The starting design is a 70-residue helical minibinder that lays its second and third helices across the strands and loops of its target, a DUF6265 family protein from Maricaulis sp.

Target sequence: MQRFLMAGLCAAALGPAAQADRDDLSWLEGCWRGEGLGGVVSECWMAGSGGLMIGSFMLESGGELAFSEHLLIGEAGGVDGYHVKHFTSELVGWDSREEYVTFPLVGYSPGRAEWEGLIYEQSEDGALTISLDMRQEDGSVSTIVFTLSRTR

Starting binder: FEERKEELKERIEELKPKAEEKIKTSPEKQDYEWVRYMLQLNKAKLEKAETWYNLDAIAHFLEFAARMVA

Modelled complex:
Amino acid sequence: MQRFLMAGLCAAALGPAAQADRDDLSWLEGCWRGEGLGGVVSECWMAGSGGLMIGSFMLESGGELAFSEHLLIGEAGGVDGYHVKHFTSELVGWDSREEYVTFPLVGYSPGRAEWEGLIYEQSEDGALTISLDMRQEDGSVSTIVFTLSRTR
Amino acid sequence: FEERKEELKERIEELKPKAEEKIKTSPEKQDYEWVRYMLQLNKAKLEKAETWYNLDAIAHFLEFAARMVA
Repeated sequence: MQRFLMAGLCAAALGPAAQADRDDLSWLEGCWRGEGLGGVVSECWMAGSGGLMIGSFMLESGGELAFSEHLLIGEAGGVDGYHVKHFTSELVGWDSREEYVTFPLVGYSPGRAEWEGLIYEQSEDGALTISLDMRQEDGSVSTIVFTLSRTR
Repeated sequence: FEERKEELKERIEELKPKAEEKIKTSPEKQDYEWVRYMLQLNKAKLEKAETWYNLDAIAHFLEFAARMVA
């Protein structure tokens, strides 16, 4: 009897729900494109280890870059969430060096990722719907929805 | 620096009512609600601005916002 069967306890190398949870975001990897914000929205995601993802976003308007974003899904500043830095069309950062926007994690499920004020969801036809809550000065909240199609 | 900061503040206040008008009249009102939201955020960033980079980034967005609400 080969002792490799006991070494085949790769189940012991499989972390608990954390490794199963990586499949909850694998649907997001790749590139997406659609109309919104007065132009064309494009967004691409790259998967890393342990559920880490980085991404890029751009808004094009009139054939020109309006602004771009660098995106991080993971832990930053002690918060697990969706984090964003914004850049001008000349790659100048909007925020100070230590600042970025954070949407704290609410939860992942198959084809759906929810952060506080931000939802990513893949429909049955494969489209990506992004819902962003916008808090107005009067305290009311409105929501903008982007619908993107996979391009890669 | 302070003169440019005031100039940008005045530009934000000029654009706000234009965004509000688009919200009232456009079938794509959520795009203009987003512009209004971004003007609000950039006003807050302007109040905390400490570098010419901060002001340039705000100015760059305001040019885009102006085109959207034109």

Every structure and binding change described here is a computational prediction, not a laboratory observation.

On the binder's helix 2, W34 nestles among target L37, F67, M134 and I144, while Q30, D31 and Q40 hydrogen bond to the target's backbone. On helix 3, A57 and F61 rest against target W94, a loop tryptophan. Each variant is built from the best design so far, the incumbent, and compared with it. Residues belong to the binder unless marked as the target's.

The first variant combines Q30M, Y37D, Q40S and A57S, and its predicted effect is unfavorable for binding. No reliable bound arrangement emerges, so any explanation rests on the old contacts. Methionine lacks the amide of Q30, serine may be too short to reach the backbone of target R135 and E137 as Q40 does, and aspartate puts a charge where Y37 covers target M134.

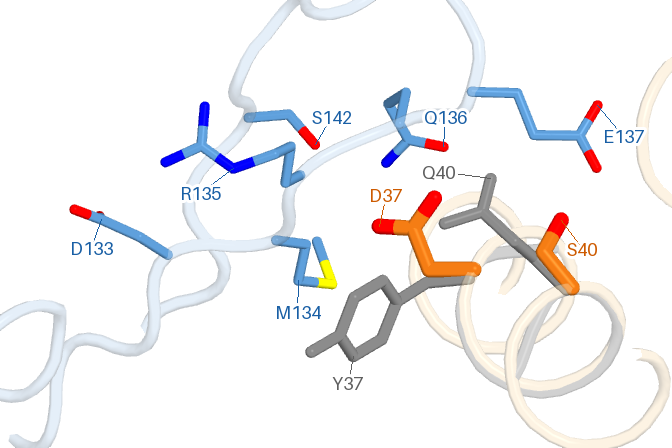
Q40S and Y37D are overlaid on the incumbent's pose near target M134, R135 and E137, with old side chains gray, new ones orange and target residues blue. Here and below, any dashes link polar atoms that lie close in one sampled model; some don't hold up in repeat predictions, and the text doesn't count them.

K16E with K45Y gives a predicted worse binder, again without a dependable placement. In the incumbent, these lysines form salt bridges with target E137 and D95, respectively. Reversing one charge and removing the other plausibly makes a poorer match for those acidic loops.

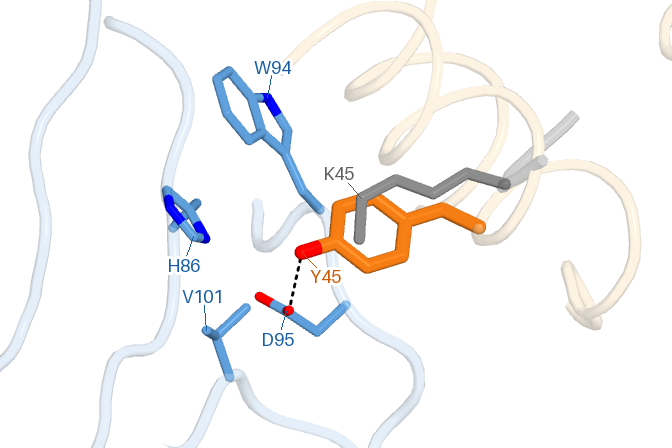
K45Y is shown with target H86, W94, D95 and V101.

If the binder takes on R36H and Q40A, its engagement with the target will likely be preserved. Histidine keeps the hydrogen bond to target Q136. Alanine gives up the backbone bonds but still touches target E137, suggesting that those bonds are dispensable here. A tie leaves the incumbent in place.

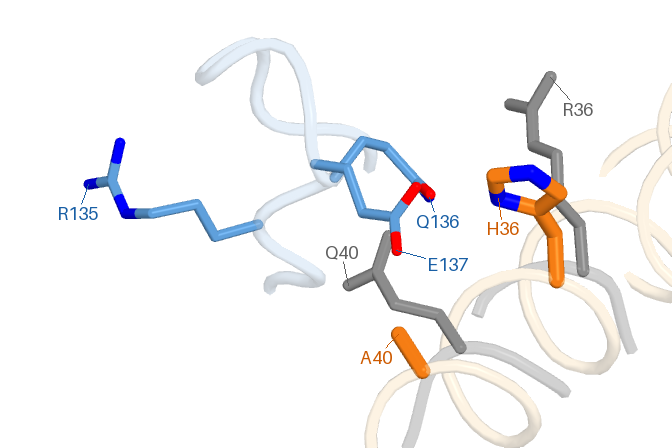
Q40A and R36H are shown beside target R135, Q136 and E137.

In silico, the affinity of the Q30F, E33Q, K45R and F61A variant declines relative to the incumbent. Its position on the target is uncertain. Alanine removes a ring from beside target W94, and phenylalanine replaces a glutamine bonded to the backbone of target V145. Either could hurt, but neither is tested alone.

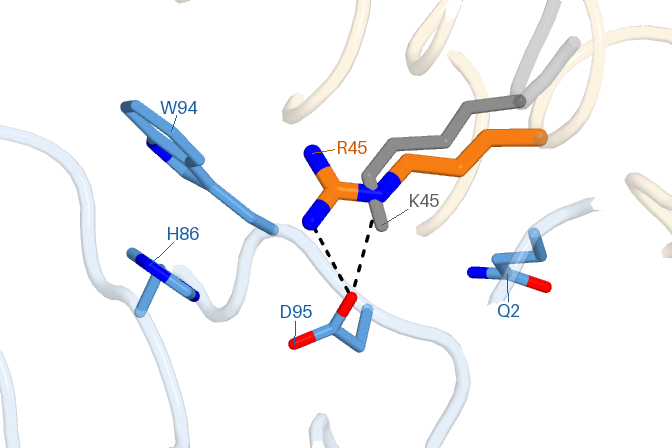
K45R is shown near target H86, W94 and D95.

For K16F with E33R, the computed effect is neutral for binding. Helix 1 loses its salt bridge to target E137, position 33 stays at the fringe, and Y53 picks up contact with target G93. The K16 bridge therefore looks optional, although the new contact may be compensating.

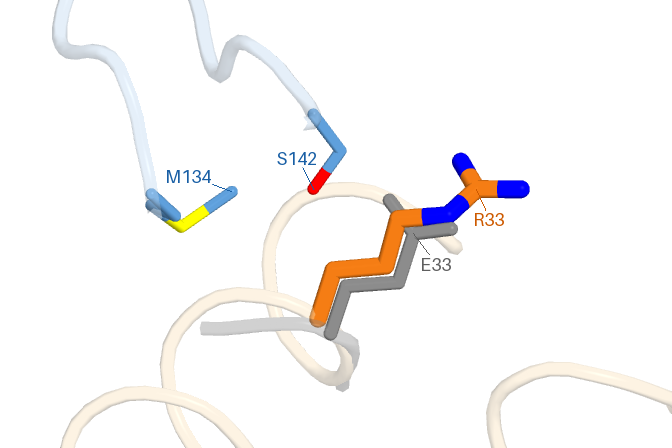
E33R is shown with target M134 and S142.

E33Q with M68Q brings no real change in predicted binding. On helix 3, the methionine that leaned on target L37 becomes a glutamine that only grazes target G38 and S61. Packing gains at D31 and R36 accompany a loss at F64, and the starting design remains the incumbent.

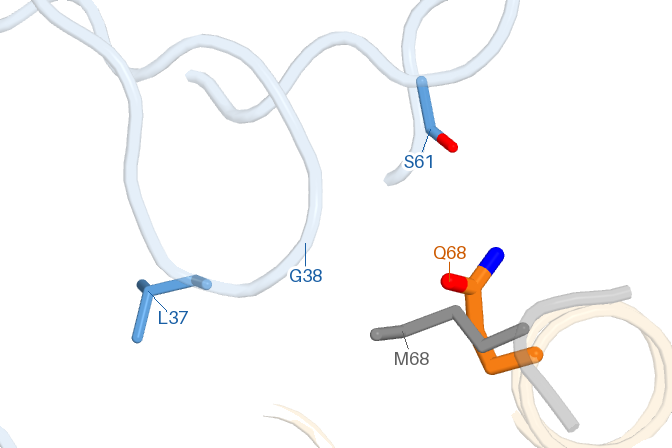
M68Q is shown near target L37, G38 and S61.

With H60Q and F61Q on helix 3, the binder's engagement will likely be enhanced. Where histidine simply rested on target T88, Q60 also hydrogen bonds to target T88 and E90. A flexible amide that both donates and accepts hydrogen bonds seems well suited to this polar loop. Q61 stays against target W94, which W34 now reaches too, and Y53 bonds to the backbone of target G93. Both mutations are carried forward.

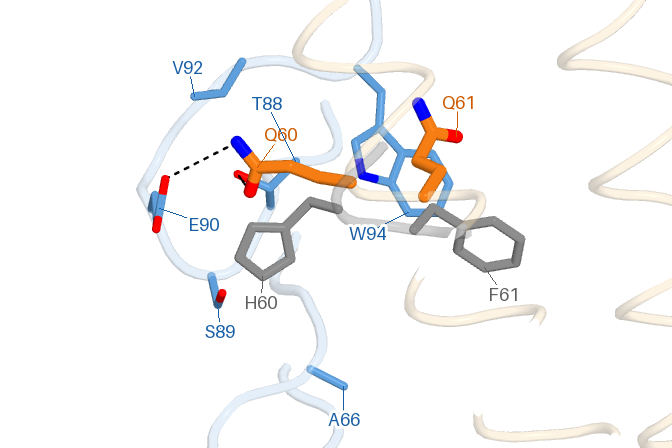
H60Q and F61Q are shown with target T88, E90 and W94.

The modelled affinity of the T51E and Q61F variant is on par with the new incumbent, so it is not kept. Position 51 lies in a loop with no lasting target contact, and either side chain at 61 meets target W94. Since restoring phenylalanine has no apparent cost, Q60 is the likelier source of the previous gain.

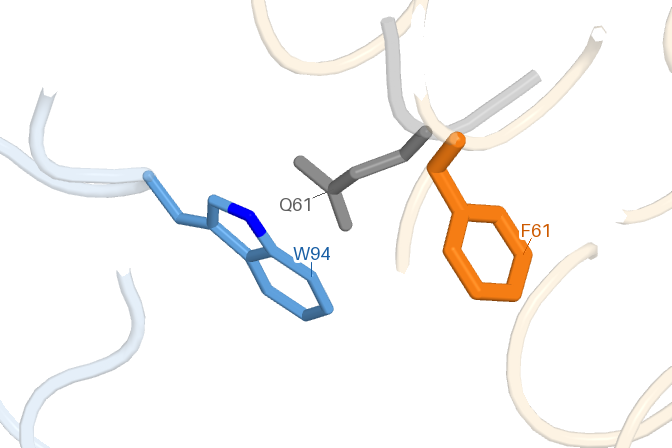
Q61F is shown beside target W94.

The expected effect of Q30N with Y53F is unfavorable for binding. Asparagine, one carbon shorter than glutamine, loses the backbone bond to target V145 and only brushes target I144. Phenylalanine still covers target V92 but, lacking the hydroxyl, makes no bond to target G93. Q60 also trades its hydrogen bonds to target T88 and E90 for ones to target S89, so the cost may be shared.

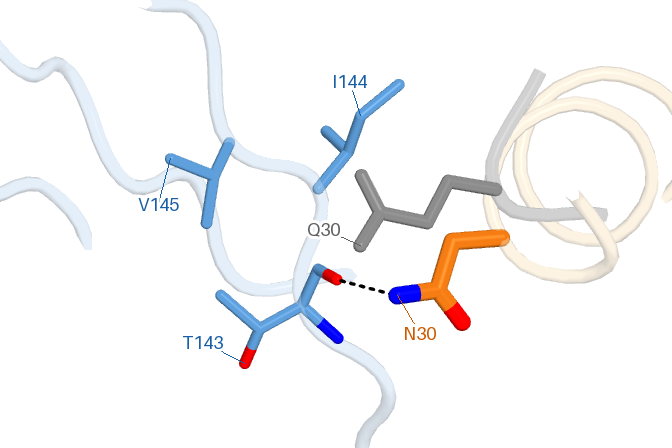
Q30N is shown along target T143, I144 and V145.

N54Q with Q61F makes a worse binder by prediction. Position 54, previously marginal on helix 3, now touches target W94 and bonds to target S96, while F61 adds contact with target F67. W34 does slip away from target W94 and I144, but the contacts do not clearly explain the decline.

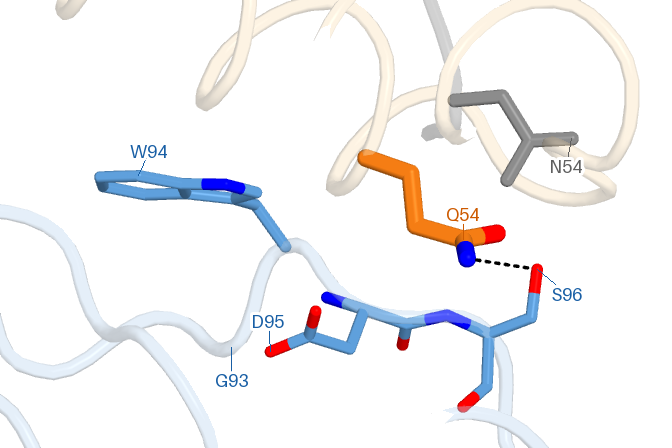
N54Q is shown by the target loop from G93 to S96.

If the binder adopts Q61F and A65F, its engagement will likely be greatly enhanced. Where Q61 met only target W94, F61 sits among target F67, F87, T88 and W94, a largely aromatic pocket that suits a phenyl ring. L41 and N42 also close in on target W94, although W34 loses some packing and K45 its bridge to target D95.

F65 itself makes no lasting contact with the target. Because Q61F brought no gain with its earlier partners, F65 may act indirectly, perhaps by adjusting how the helices pack and so seating F61 more deeply. This variant becomes the incumbent.

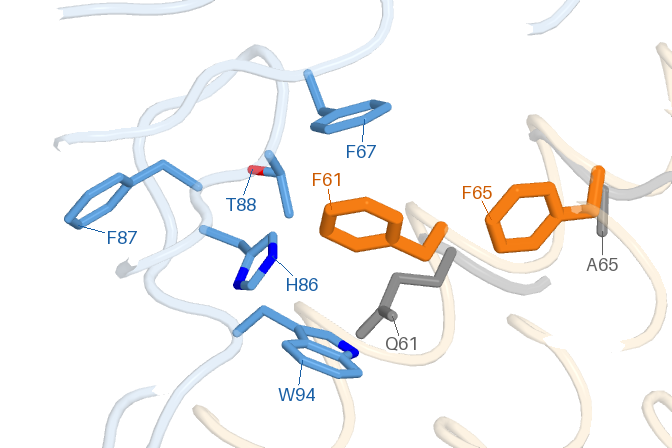
Q61F and A65F are shown with target F67, F87, T88 and W94.

In silico, affinity falls far below the incumbent's with Q30Y, Q40E, A57I and F64Y, and no trustworthy complex emerges. Isoleucine could crowd target W94, glutamate could repel target E137, and the tyrosines add bulk where Q30 meets target I144 and F64 meets target L59, S61 and A66. These possibilities cannot be separated.

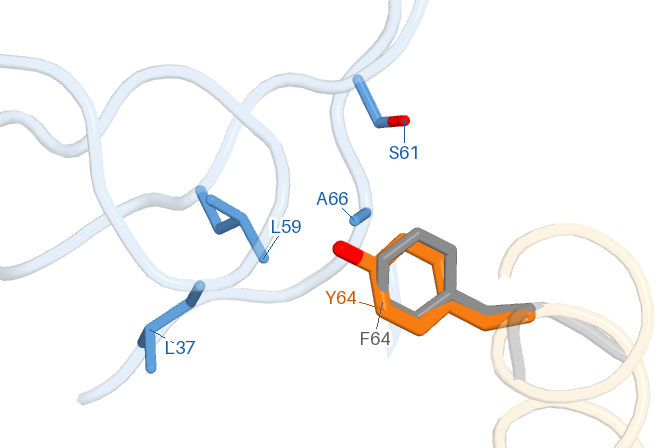
F64Y is overlaid on the incumbent's pose near target L37, L59, S61 and A66.

Together, L41N, K45E, N54D and M68L are predicted to be unfavorable for binding. The incumbent's K45, on helix 2, now pairs with target E99, and glutamate turns that salt bridge into a meeting of like charges. D56 also ends up near target E90, and Y53 lets go of target G93. Repulsion is a reasonable suspect, since positions 41 and 45 both keep touching target W94.

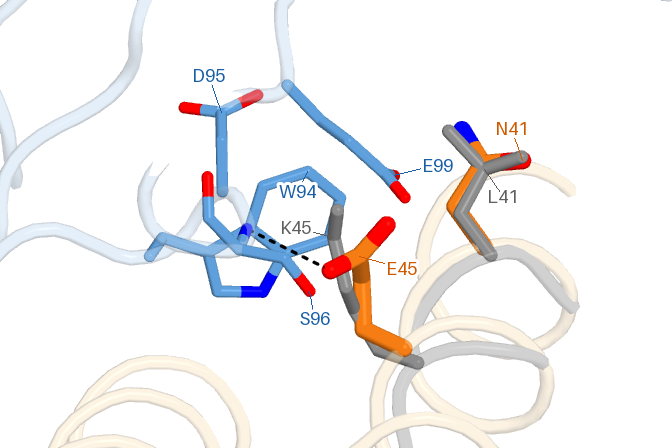
K45E and L41N are shown with target W94, D95, S96 and E99.

L41K with A44K yields essentially no change in computed binding. Lysine's long hydrocarbon stem can lie against target W94 as leucine did, while K44 finds no steady partner. Extra positive charge at these sites seems to offer little, and the incumbent stays.

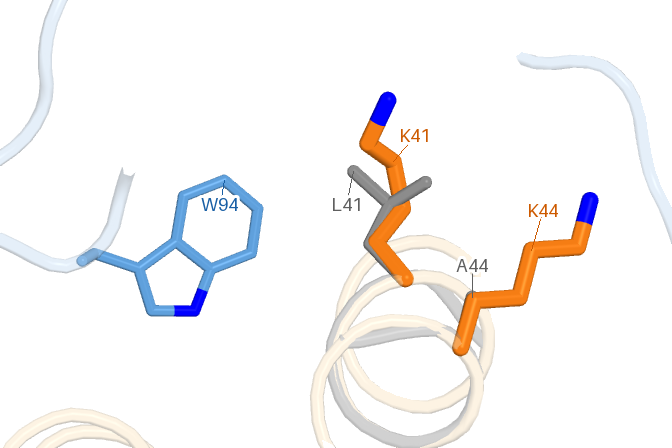
L41K and A44K are shown with target W94.

Should the binder take on E33A, K45T, D56F and Q60L, its engagement will likely be severely impaired. The variant cannot be placed with confidence. E33 and D56 are peripheral in the incumbent, so suspicion falls on the other two mutations: threonine cannot form a salt bridge with target E99, and leucine's side chain cannot hydrogen bond to target T88 or E90.

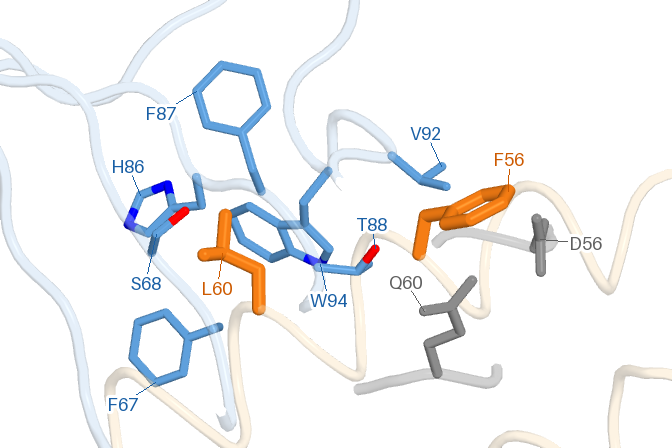
Q60L and D56F are overlaid on the incumbent's pose near target T88, V92 and W94.

The modelled affinity of the L41A, A44K, T51E and N54Q variant improves over the incumbent. Even alanine at 41 touches target W94, K44 and E51 have no persistent target contacts, and Q54 only skims target S96, as asparagine did. Y53 loses its hold on target G93, so the contacts leave this gain unexplained. All four mutations are kept.

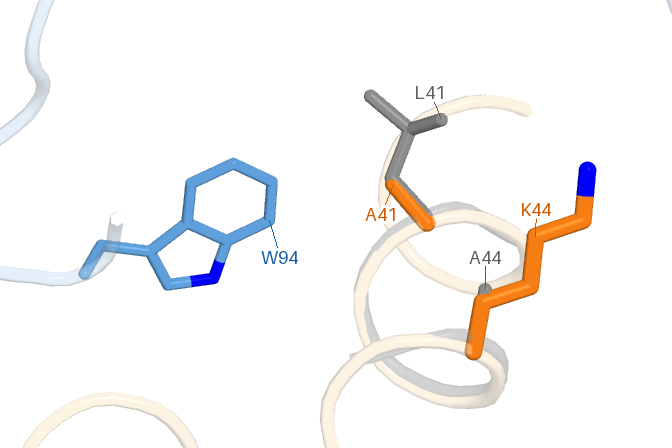
L41A and A44K are shown with target W94.

For Q30V with Y37D, the predicted effect is strongly unfavorable, with no convincing bound structure. Valine lacks the reach and amide that Q30 brings to target I144 and V145, and aspartate replaces a ring lying across target M134 and R135. Both changes plausibly loosen helix 2 from these strands.

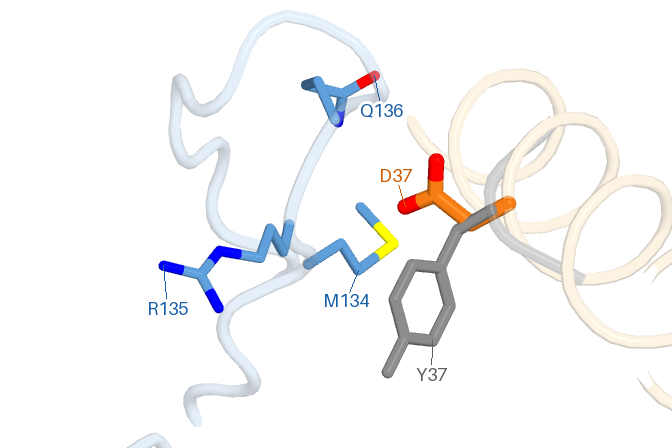
Y37D is shown near target M134, R135 and Q136.

The best design overall carries L41A, A44K, T51E, N54Q, H60Q and A65F, with position 61 back at its original phenylalanine. It is predicted to bind far better than the start, through a confidently modelled interface.

Final binder: FEERKEELKERIEELKPKAEEKIKTSPEKQDYEWVRYMLQANKKKLEKAEEWYQLDAIAQFLEFFARMVA

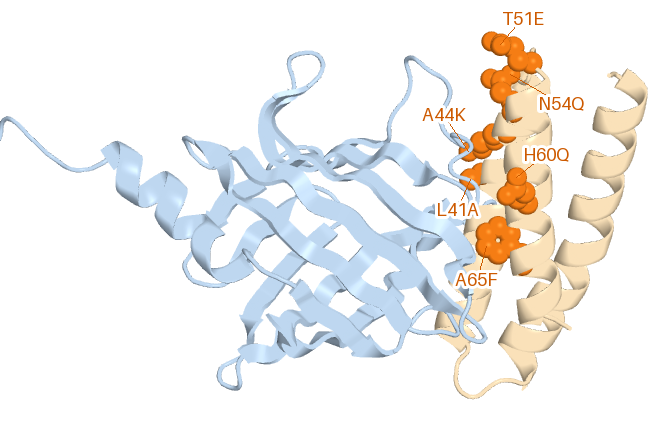
The final complex is shown with the target pale blue, the binder pale orange and side chains that differ from the start as orange spheres.

Against this target, the predictions favor an aromatic center with well-placed polar groups around it. F61 fills the pocket beside target W94, W34 and Y37 cover the patch around target M134, and F64 lies over target L59 and A66. A bulky residue at 65 appears to support F61 indirectly. Around that center, the favored choices are glutamine at 60 for target T88 and E90, glutamine at 30 for the backbone of target V145, and lysine at 45 for the nearby acidic loop. Positions 16, 33, 36, 41 and 68 look more forgiving.

The predictions argue against acidic residues at 37 or 45, a nonpolar side chain at 60, and replacing Q30 or the small A57. Each of those changes was tested alongside others, so these cautions are inferences from the pattern.